# Mutating a minibinder against PTS transporter subunit EIIB

The target is PTS transporter subunit EIIB from Ruminococcus gnavus.

Target sequence: MAEAVKDYQKLEHDIIRLAGGADNIASAQRCATRLRLVLKNTPGQAEEKIKALPGVITVVQKQGQFQVVIGNHVGDVFEAVSAELETNKKTEQEERPKKKKTC

Starting binder sequence: SKRRMMVMEMEELSDEILANLRKQPKLGLEVSLDVFEFVLRDLFGDSIEDMFDEGKISAKERRLMKKDMRAVIRMQRRRHKALRKAIANQ

Modelled complex:
Amino acid sequence: MAEAVKDYQKLEHDIIRLAGGADNIASAQRCATRLRLVLKNTPGQAEEKIKALPGVITVVQKQGQFQVVIGNHVGDVFEAVSAELETNKKTEQEERPKKKKTC
Amino acid sequence: SKRRMMVMEMEELSDEILANLRKQPKLGLEVSLDVFEFVLRDLFGDSIEDMFDEGKISAKERRLMKKDMRAVIRMQRRRHKALRKAIANQ
């Protein structure tokens, strides 16, 4: 059984749930090591709960963004997040940029 | 000073990361020893460039802050390696 793949899907679901649900996430982007979320409202203790998830290195809140540090596997997590958040949005499905500005 | 403040921030974040890896031994063993290079360059590299672009630091200060960042990365890699060894010896 491919446990690593299931772990990223579970990790993605847990992040979205603890971040207040898909409706609470205005946008999702990624950097080389970070999943960057813009939240409409930051749930209480979201940072502490997400930090505790298996596979999360840490959480940083910076410049109005909720940033989940995952490391080299952030791409797999971001693809799962994007699929769950965006059924009809096309701008994020083609893009896996390293950076569009210094991130 | 900006250099000292950034080093303190990098060290504080690094301490938090190592504590999280200690709480998750499987993650502590599986995460690449390059994790601090990736994370610290990703977070603090942007901050250095922003400060330079905004004129808040000189080109010399930019180079020195990058040198500081590399030194912090090297130390945290050493700490991570020691942690892996400690986990393996449990």

Every structure here, and the effect of every mutation, comes from computer prediction rather than measurement.

Step 1. The starting binder, our first parent, receives glutamine in place of Ile17, methionine in place of Gln24 and asparagine in place of Asp46. The modelled interface deteriorates sharply. In the parent, Ile17 on the first helix rests against target Ile57 and Thr58, loop residue Gln24 hydrogen-bonds to the backbone of target Gly55, and Asp46 on the third helix pairs with target Lys99. Each mutation alters the chemistry behind its contact, but the variant cannot be placed reliably and no single cause stands out.

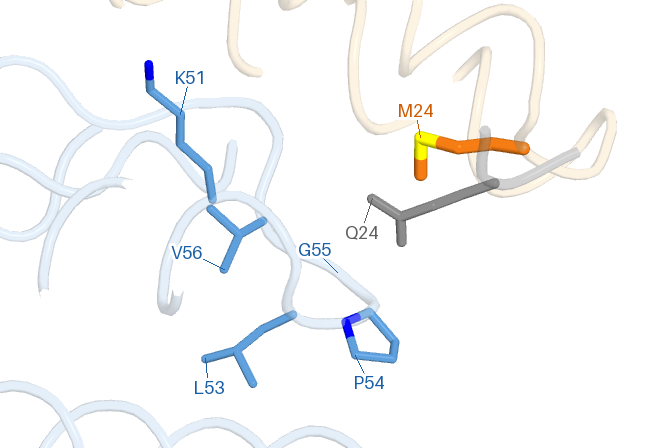
Methionine in place of Gln24, overlaid on the parent's pose near target Gly55, with the old side chain gray, the new one orange and target residues blue. Throughout, dashed lines are the polar contacts of just the one model drawn; only those that persist from model to model count as bonds in the text.

Step 2. With leucine in place of Glu16, alanine in place of Asn20 and glutamate in place of Asp46, the modelled interaction gets weaker. The parent's Glu16, although near the like-charged target Glu47, forms a salt bridge with target Lys51 and a hydrogen bond with target Thr58. Binder Asn20 bonds to the backbone of target Ile57. Nonpolar side chains cannot make these links, which may explain the result, though the variant's position is uncertain.

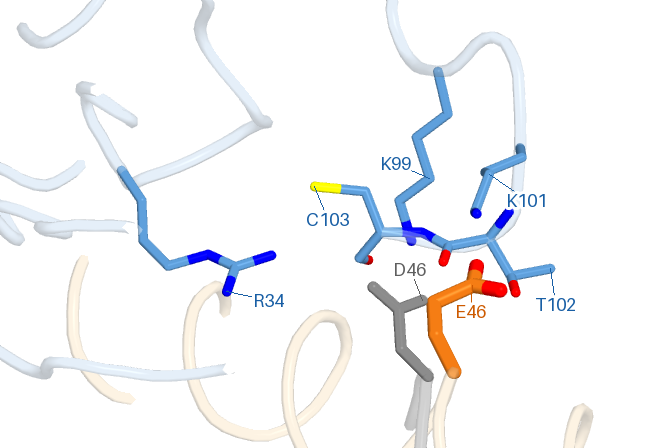
Glutamate in place of Asp46, overlaid on the parent's pose near target Arg34 and Lys99.

Step 3. Asparagine in place of Asp42 makes the modelled interaction much weaker. Binder Asp42, on the third helix, forms a salt bridge with target Arg34, and the variant finds no dependable binding position. Asparagine keeps the size but drops the charge, suggesting that negative charge matters here.

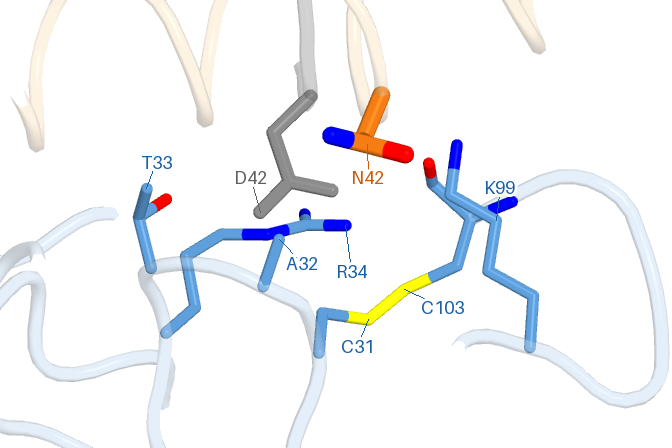
Asparagine in place of Asp42, overlaid on the parent's pose near target Thr33 and Arg34.

Step 4. Glutamine goes in place of Glu30 and arginine in place of Glu49, and the modelled interface improves greatly. Neither glutamate has a lasting target contact. Binder Gln30, on the second helix, only grazes target Val5, while Arg49, on the third, has no steady partner. Elsewhere, binder Asp42, Leu43 and Asp46 gain packing against target Thr33, Val69 and Arg34, respectively. The mutated residues' own contacts do not explain the gain. Both mutations are carried forward.

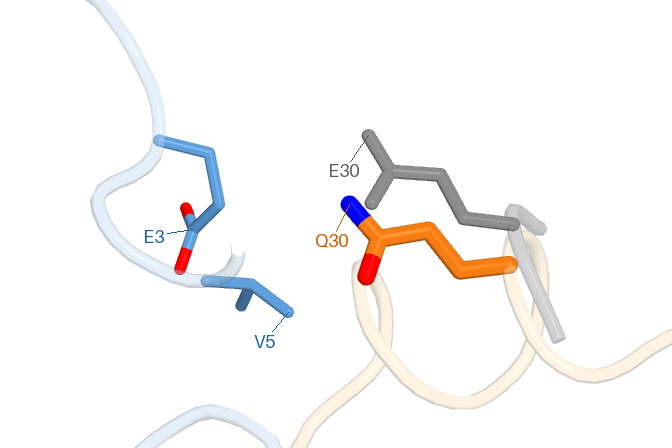
Glutamine in place of Glu30, with target Glu3 and Val5.

Step 5. Leucine in place of Phe38 strengthens the modelled interaction. The binder's aromatic ring, on the third helix, lies against target Ala32 and Thr33. Leucine keeps only the latter contact, while binder Val35 now reaches target Asn72. A smaller side chain may let the helix settle better against these target loops. This variant becomes the parent.

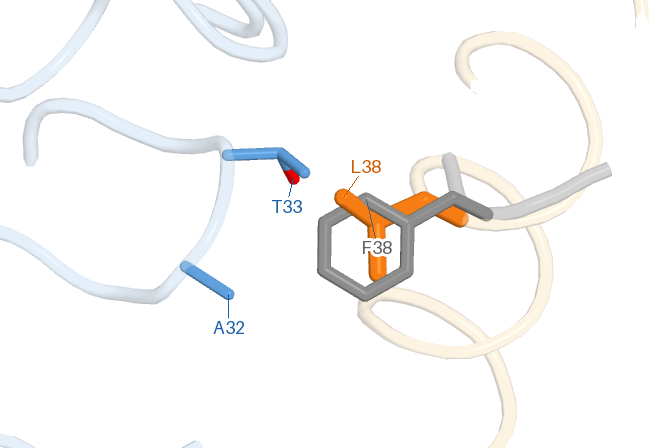
Leucine in place of Phe38, beside target Ala32 and Thr33.

Step 6. With tryptophan in place of Ser47, the modelled interface deteriorates. Serine hydrogen-bonds to target Lys62, whereas the bulky ring merely brushes target Lys62 and Gln63. New polar links appear elsewhere, but binder Gln24, Val35 and Leu43 lose contacts with target Val56, Asn72 and Val69, hinting at an unfavorable shift in the whole fit.

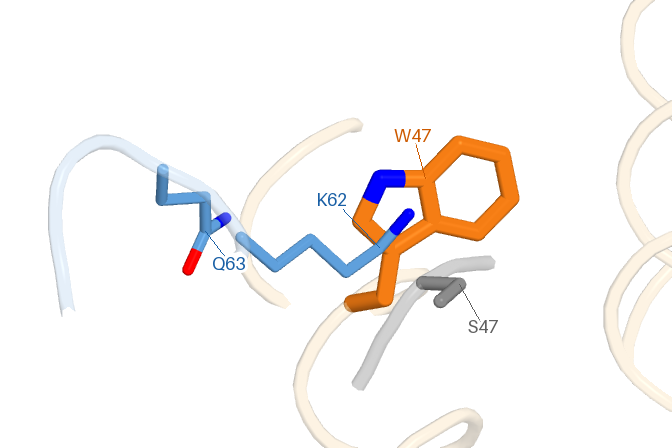
Tryptophan in place of Ser47, beside target Lys62 and Gln63.

Step 7. Alanine in place of Asn20 comes with tyrosine in place of Leu43, and the modelled interaction gets far weaker. In this parent, Asn20 only skims the target, while Leu43 nestles against target Arg34 and Val69. Tyrosine may be too large or polar for that spot, but the variant has no reliable placement and the alanine could also contribute.

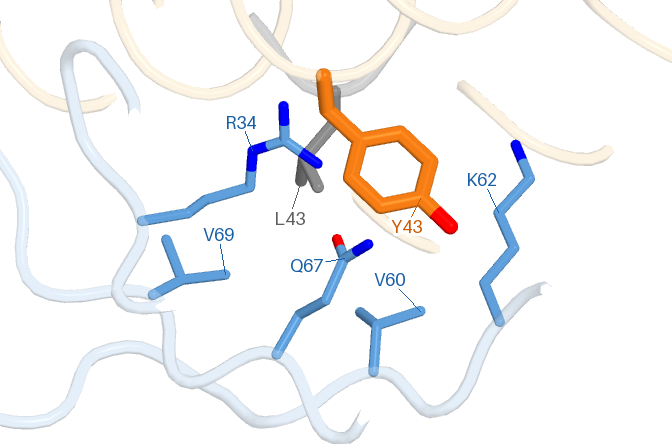
Tyrosine in place of Leu43, with target Arg34, Val60 and Val69.

Step 8. Given glutamate in place of Asp42 and serine in place of Asp46, the modelled interface deteriorates badly. Both parent aspartates form salt bridges with target Arg34, and Asp42 also hydrogen-bonds to target Thr33. Lengthening one acid while removing the other may upset this network. The variant's position is unclear, and the two effects cannot be separated.

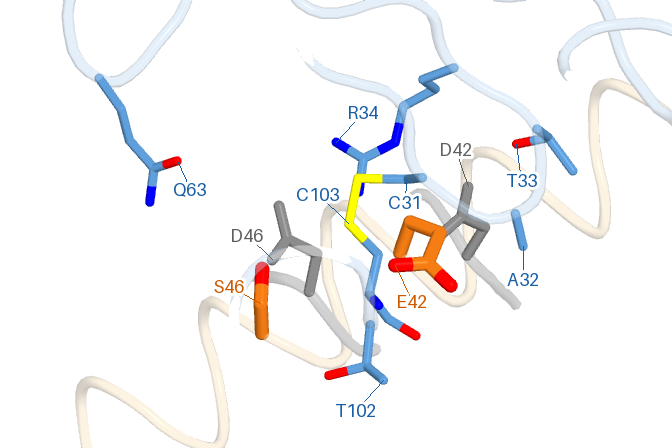
Glutamate in place of Asp42 and serine in place of Asp46, overlaid on the parent's pose near target Thr33 and Arg34.

Step 9. The binder takes glutamate in place of Val35 and isoleucine in place of Val39, and the modelled interface improves. Binder Glu35 keeps valine's contact with target Asn72 and adds a hydrogen bond to its backbone. Binder Ile39 still meets target Thr33 and Val69, and with its extra carbon also reaches target Ile57 and Gly71. Either third-helix mutation could account for the gain, and both enter the parent.

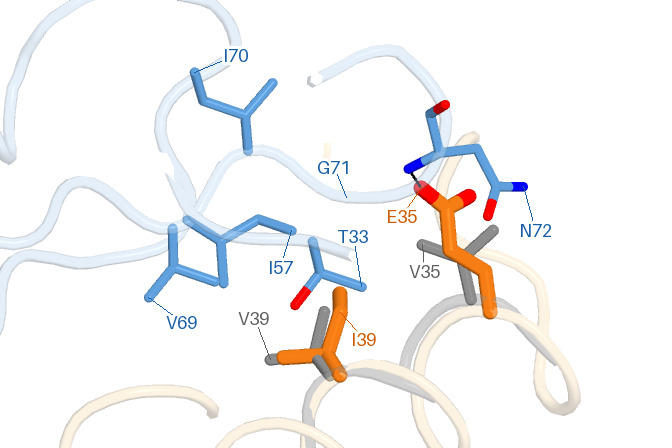
Isoleucine in place of Val39 and glutamate in place of Val35, with target Thr33, Ile57, Val69 and Asn72.

Step 10. Tyrosine in place of Asp46 leaves the modelled interface about the same. Aspartate forms salt bridges with target Arg34, Arg36 and Lys62. Tyrosine instead leans on target Arg34 and Cys103 and hydrogen-bonds to target Arg36, which may offset the lost charge pairing. The parent keeps Asp46.

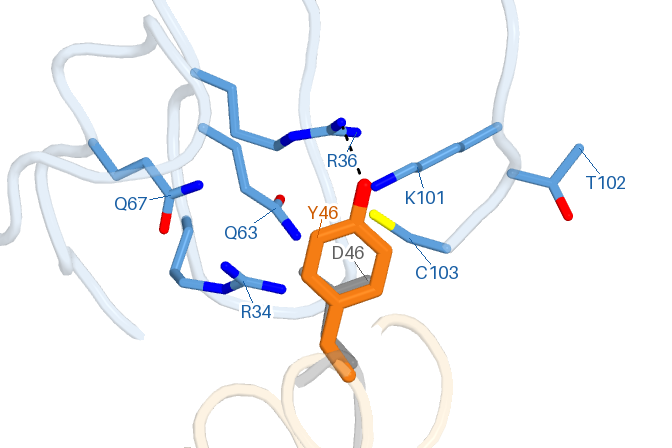
Tyrosine in place of Asp46, with target Arg34, Arg36 and Cys103.

Step 11. With glutamate in place of Asp46, the modelled interaction hardly changes. The longer acid preserves all three salt bridges, although binder Ile39 and Asp50 lose packing against target Ile57 and Gln63. The flexible basic side chains seem to accommodate either length. The mutation is not kept.

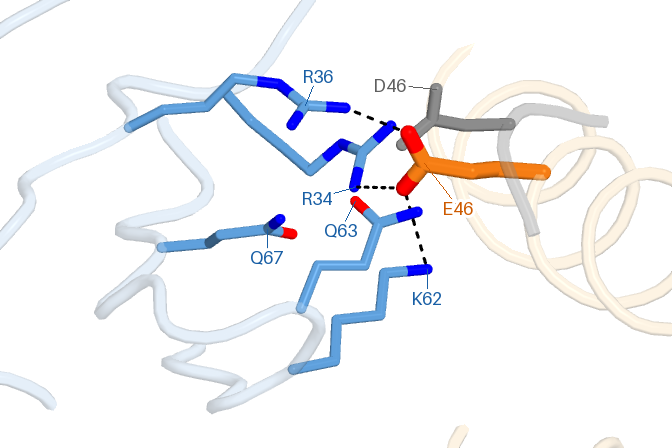
Glutamate in place of Asp46, with target Arg34, Arg36 and Lys62.

Step 12. Tyrosine in place of Asn20, methionine in place of Ile39 and tyrosine in place of Glu54 together weaken the modelled interaction greatly. Binder Tyr20 trades a hydrogen bond to the backbone of target Ile57 for packing. Binder Met39 loses target Val69 and Gly71, and Tyr54 gives up a hydrogen bond to target Gln63. Contacts from binder Ile17, Gln24 and Leu27 also disappear, perhaps because the ring at position 20 displaces that stretch.

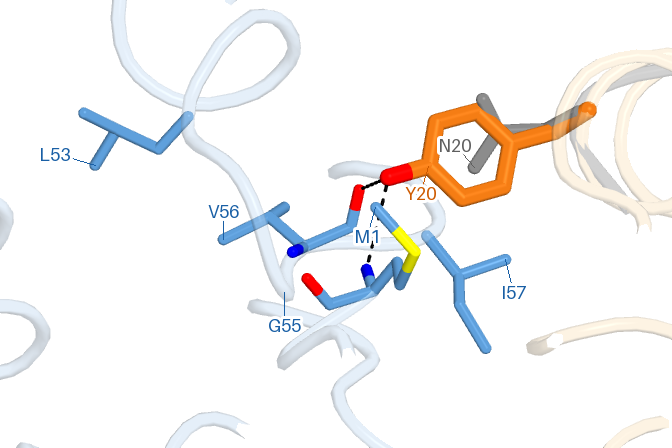
Tyrosine in place of Asn20 near target Val56 and Ile57, with the parent overlaid on the variant's pose.

Step 13. Phenylalanine in place of Glu54 makes little difference to the modelled interface. The hydrogen bond from this third-helix position to target Gln63 disappears, and the ring finds no lasting partner. That bond therefore looks dispensable, which points to the other two mutations in step 12. The parent stays as it is.

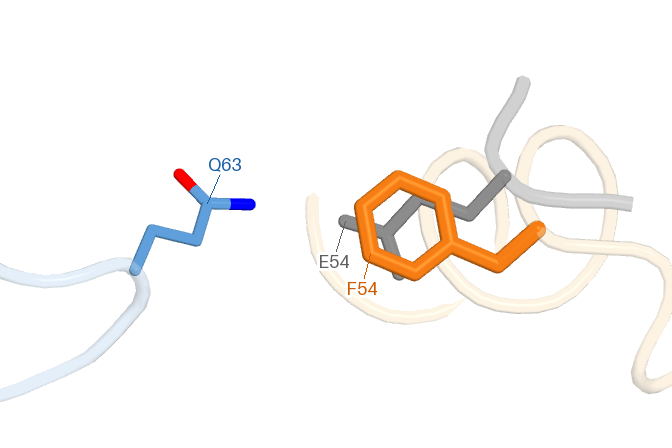
Phenylalanine in place of Glu54, with target Gln63.

Step 14. With phenylalanine in place of Leu13 and asparagine in place of Leu27, the modelled interface deteriorates severely. Binder Leu13 rests on target Val60, whereas the ring meets target Thr58. Binder Leu27, on the second helix, covers target Gly55 and Ile57, but asparagine scarcely reaches target Pro54. Losing well-fitted hydrophobic contacts is a plausible cause, though neither mutation is tested alone.

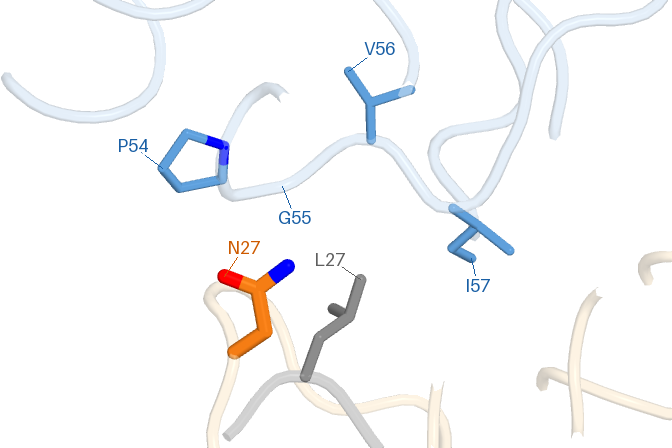
Asparagine in place of Leu27, with target Pro54, Gly55 and Ile57.

Step 15. Leucine goes in place of Glu16 and threonine in place of Asp42, and the modelled interaction gets weaker. Binder position 16 loses only a glancing contact with target Lys51. Binder Thr42 retains a hydrogen bond to target Thr33 but loses the one to its backbone, some packing and the salt bridge with target Arg34. Step 3 makes the missing acid the likelier cause.

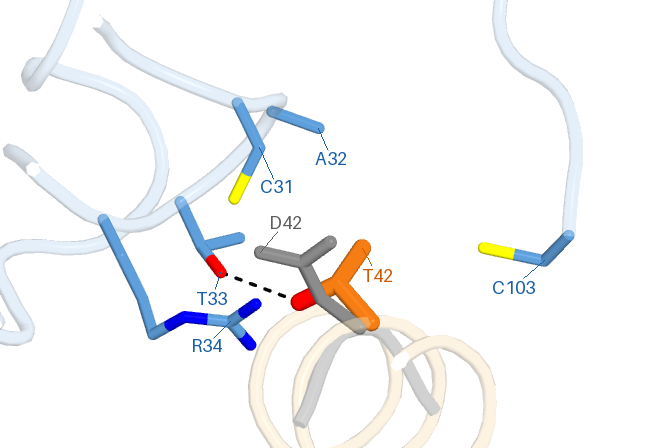
Threonine in place of Asp42, with target Ala32, Thr33 and Arg34.

Step 16. Lysine in place of Glu16, valine in place of Ile39 and glutamate in place of Asp42 together strengthen the modelled interaction. Binder Lys16 has no steady partner, and Val39 gives up target Ile57 and Gly71. Binder Glu42 loses the salt bridge, but lies along target Cys31, Ala32 and Arg34, keeps the hydrogen bonds to target Thr33 and adds one to the backbone of target Ala32. The longer acid may fit this loop's backbone amides better, although its share of the gain is not isolated. All three mutations are carried forward.

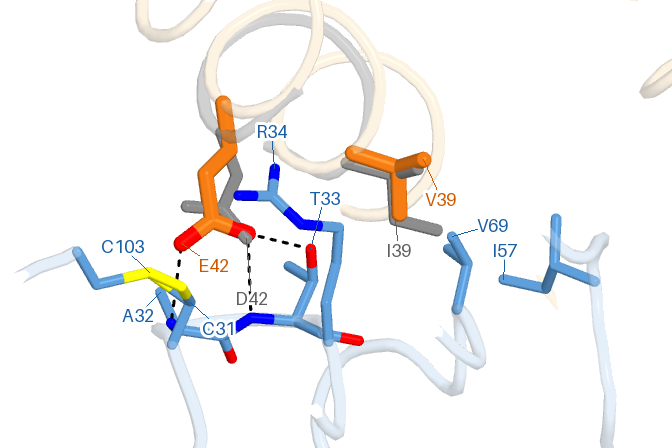
Glutamate in place of Asp42 and valine in place of Ile39, with target Ala32, Thr33, Arg34 and Val69.

Step 17. The binder receives arginine in place of Glu35 and phenylalanine in place of Leu38, and the modelled interaction becomes far weaker. The parent's Glu35 lies against target Gly71 and Asn72, bonding to the latter's backbone, and its Leu38 touches target Thr33. The variant cannot be positioned with confidence. Step 5 already favors leucine over phenylalanine, and the charge reversal may add to the cost.

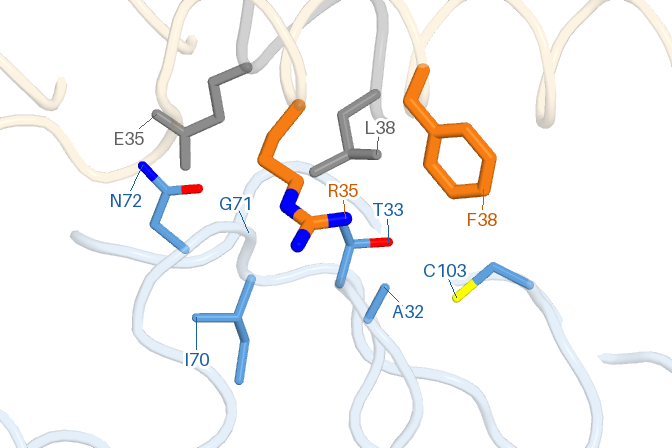
Arginine in place of Glu35 and phenylalanine in place of Leu38, with target Thr33, Gly71 and Asn72.

Step 18. With isoleucine in place of Gln24 and glutamate in place of Leu43, the modelled interface deteriorates steeply. The parent's Gln24 hydrogen-bonds to the backbone of target Lys51 and Leu53, which isoleucine's side chain cannot do. Binder Leu43 rests against target Arg34, and an acid there might pay a penalty for shedding water. No trustworthy arrangement emerges to distinguish these explanations.

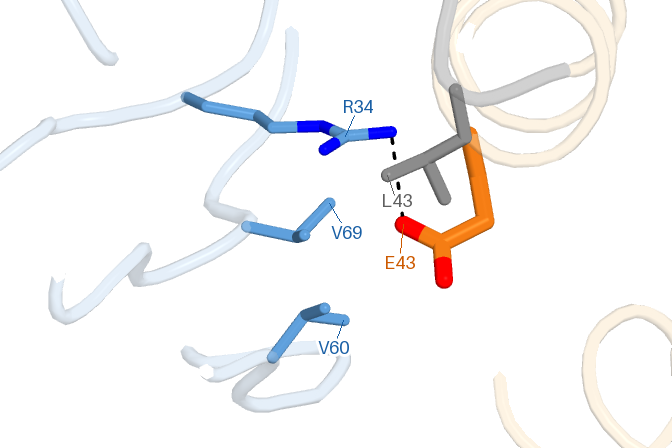
Glutamate in place of Leu43, with target Arg34, Val60 and Val69.

Step 19. Glutamate in place of Leu13, alanine in place of Gln24 and tyrosine in place of Arg49 leave the modelled interaction much weaker. Binder Glu13 swaps packing against target Val60 for a salt bridge with target Lys62. Binder Ala24 loses both bonds to the target backbone, and Tyr49 loses arginine's bond to the backbone of target Cys103. Binder Asn20 also sheds contacts with target Lys51 and Val56. The new charge pair apparently cannot repay these losses.

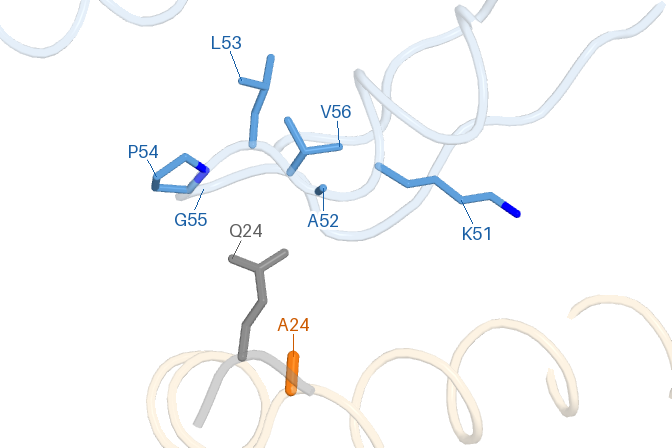
Alanine in place of Gln24, with target Lys51, Leu53 and Gly55.

The best design overall comes from step 16, with a confidently modelled interface that is greatly improved over the start. It carries lysine in place of Glu16, glutamine in place of Glu30, glutamate in place of Val35, leucine in place of Phe38, glutamate in place of Asp42 and arginine in place of Glu49.

Final binder sequence: SKRRMMVMEMEELSDKILANLRKQPKLGLQVSLDEFELVLRELFGDSIRDMFDEGKISAKERRLMKKDMRAVIRMQRRRHKALRKAIANQ

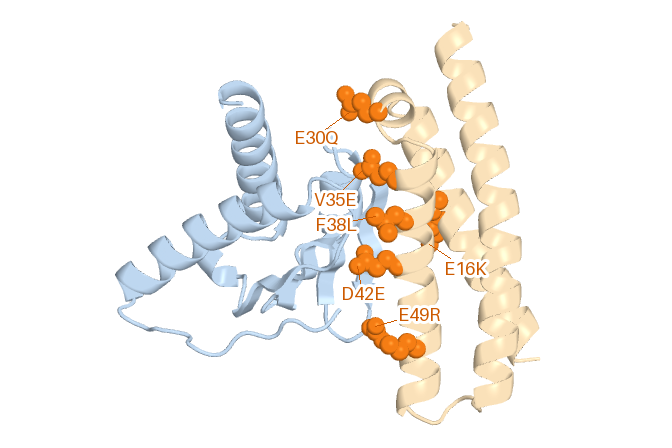
The final complex, with the target pale blue, the binder pale orange and side chains that differ from the start as orange spheres.

Against this target, the predictions favor an acid at binder position 42, facing target Cys31 through Arg34. Along the same helix they favor leucine over phenylalanine at 38 and small, polar serine over tryptophan at 47. Combined mutations also support glutamate at 35 beside target Asn72, valine or isoleucine at 39 against target Thr33 and Val69, and leucine at 43. Glutamine at 30 and arginine at 49 are favored as a pair, for unclear reasons.

Across target Lys51 through Val60, the predictions favor keeping the binder's aliphatic Leu13, Ile17 and Leu27 for packing, and the amides of Asn20 and Gln24 for bonds to the target backbone, though this too rests on combined mutations. Binder position 46 tolerates aspartate, glutamate or tyrosine, and 54 tolerates phenylalanine. The predictions argue against neutralizing position 42 or adding bulky rings at 38 and 47, and, less directly, against removing those two amides or putting polar side chains at the hydrophobic contacts.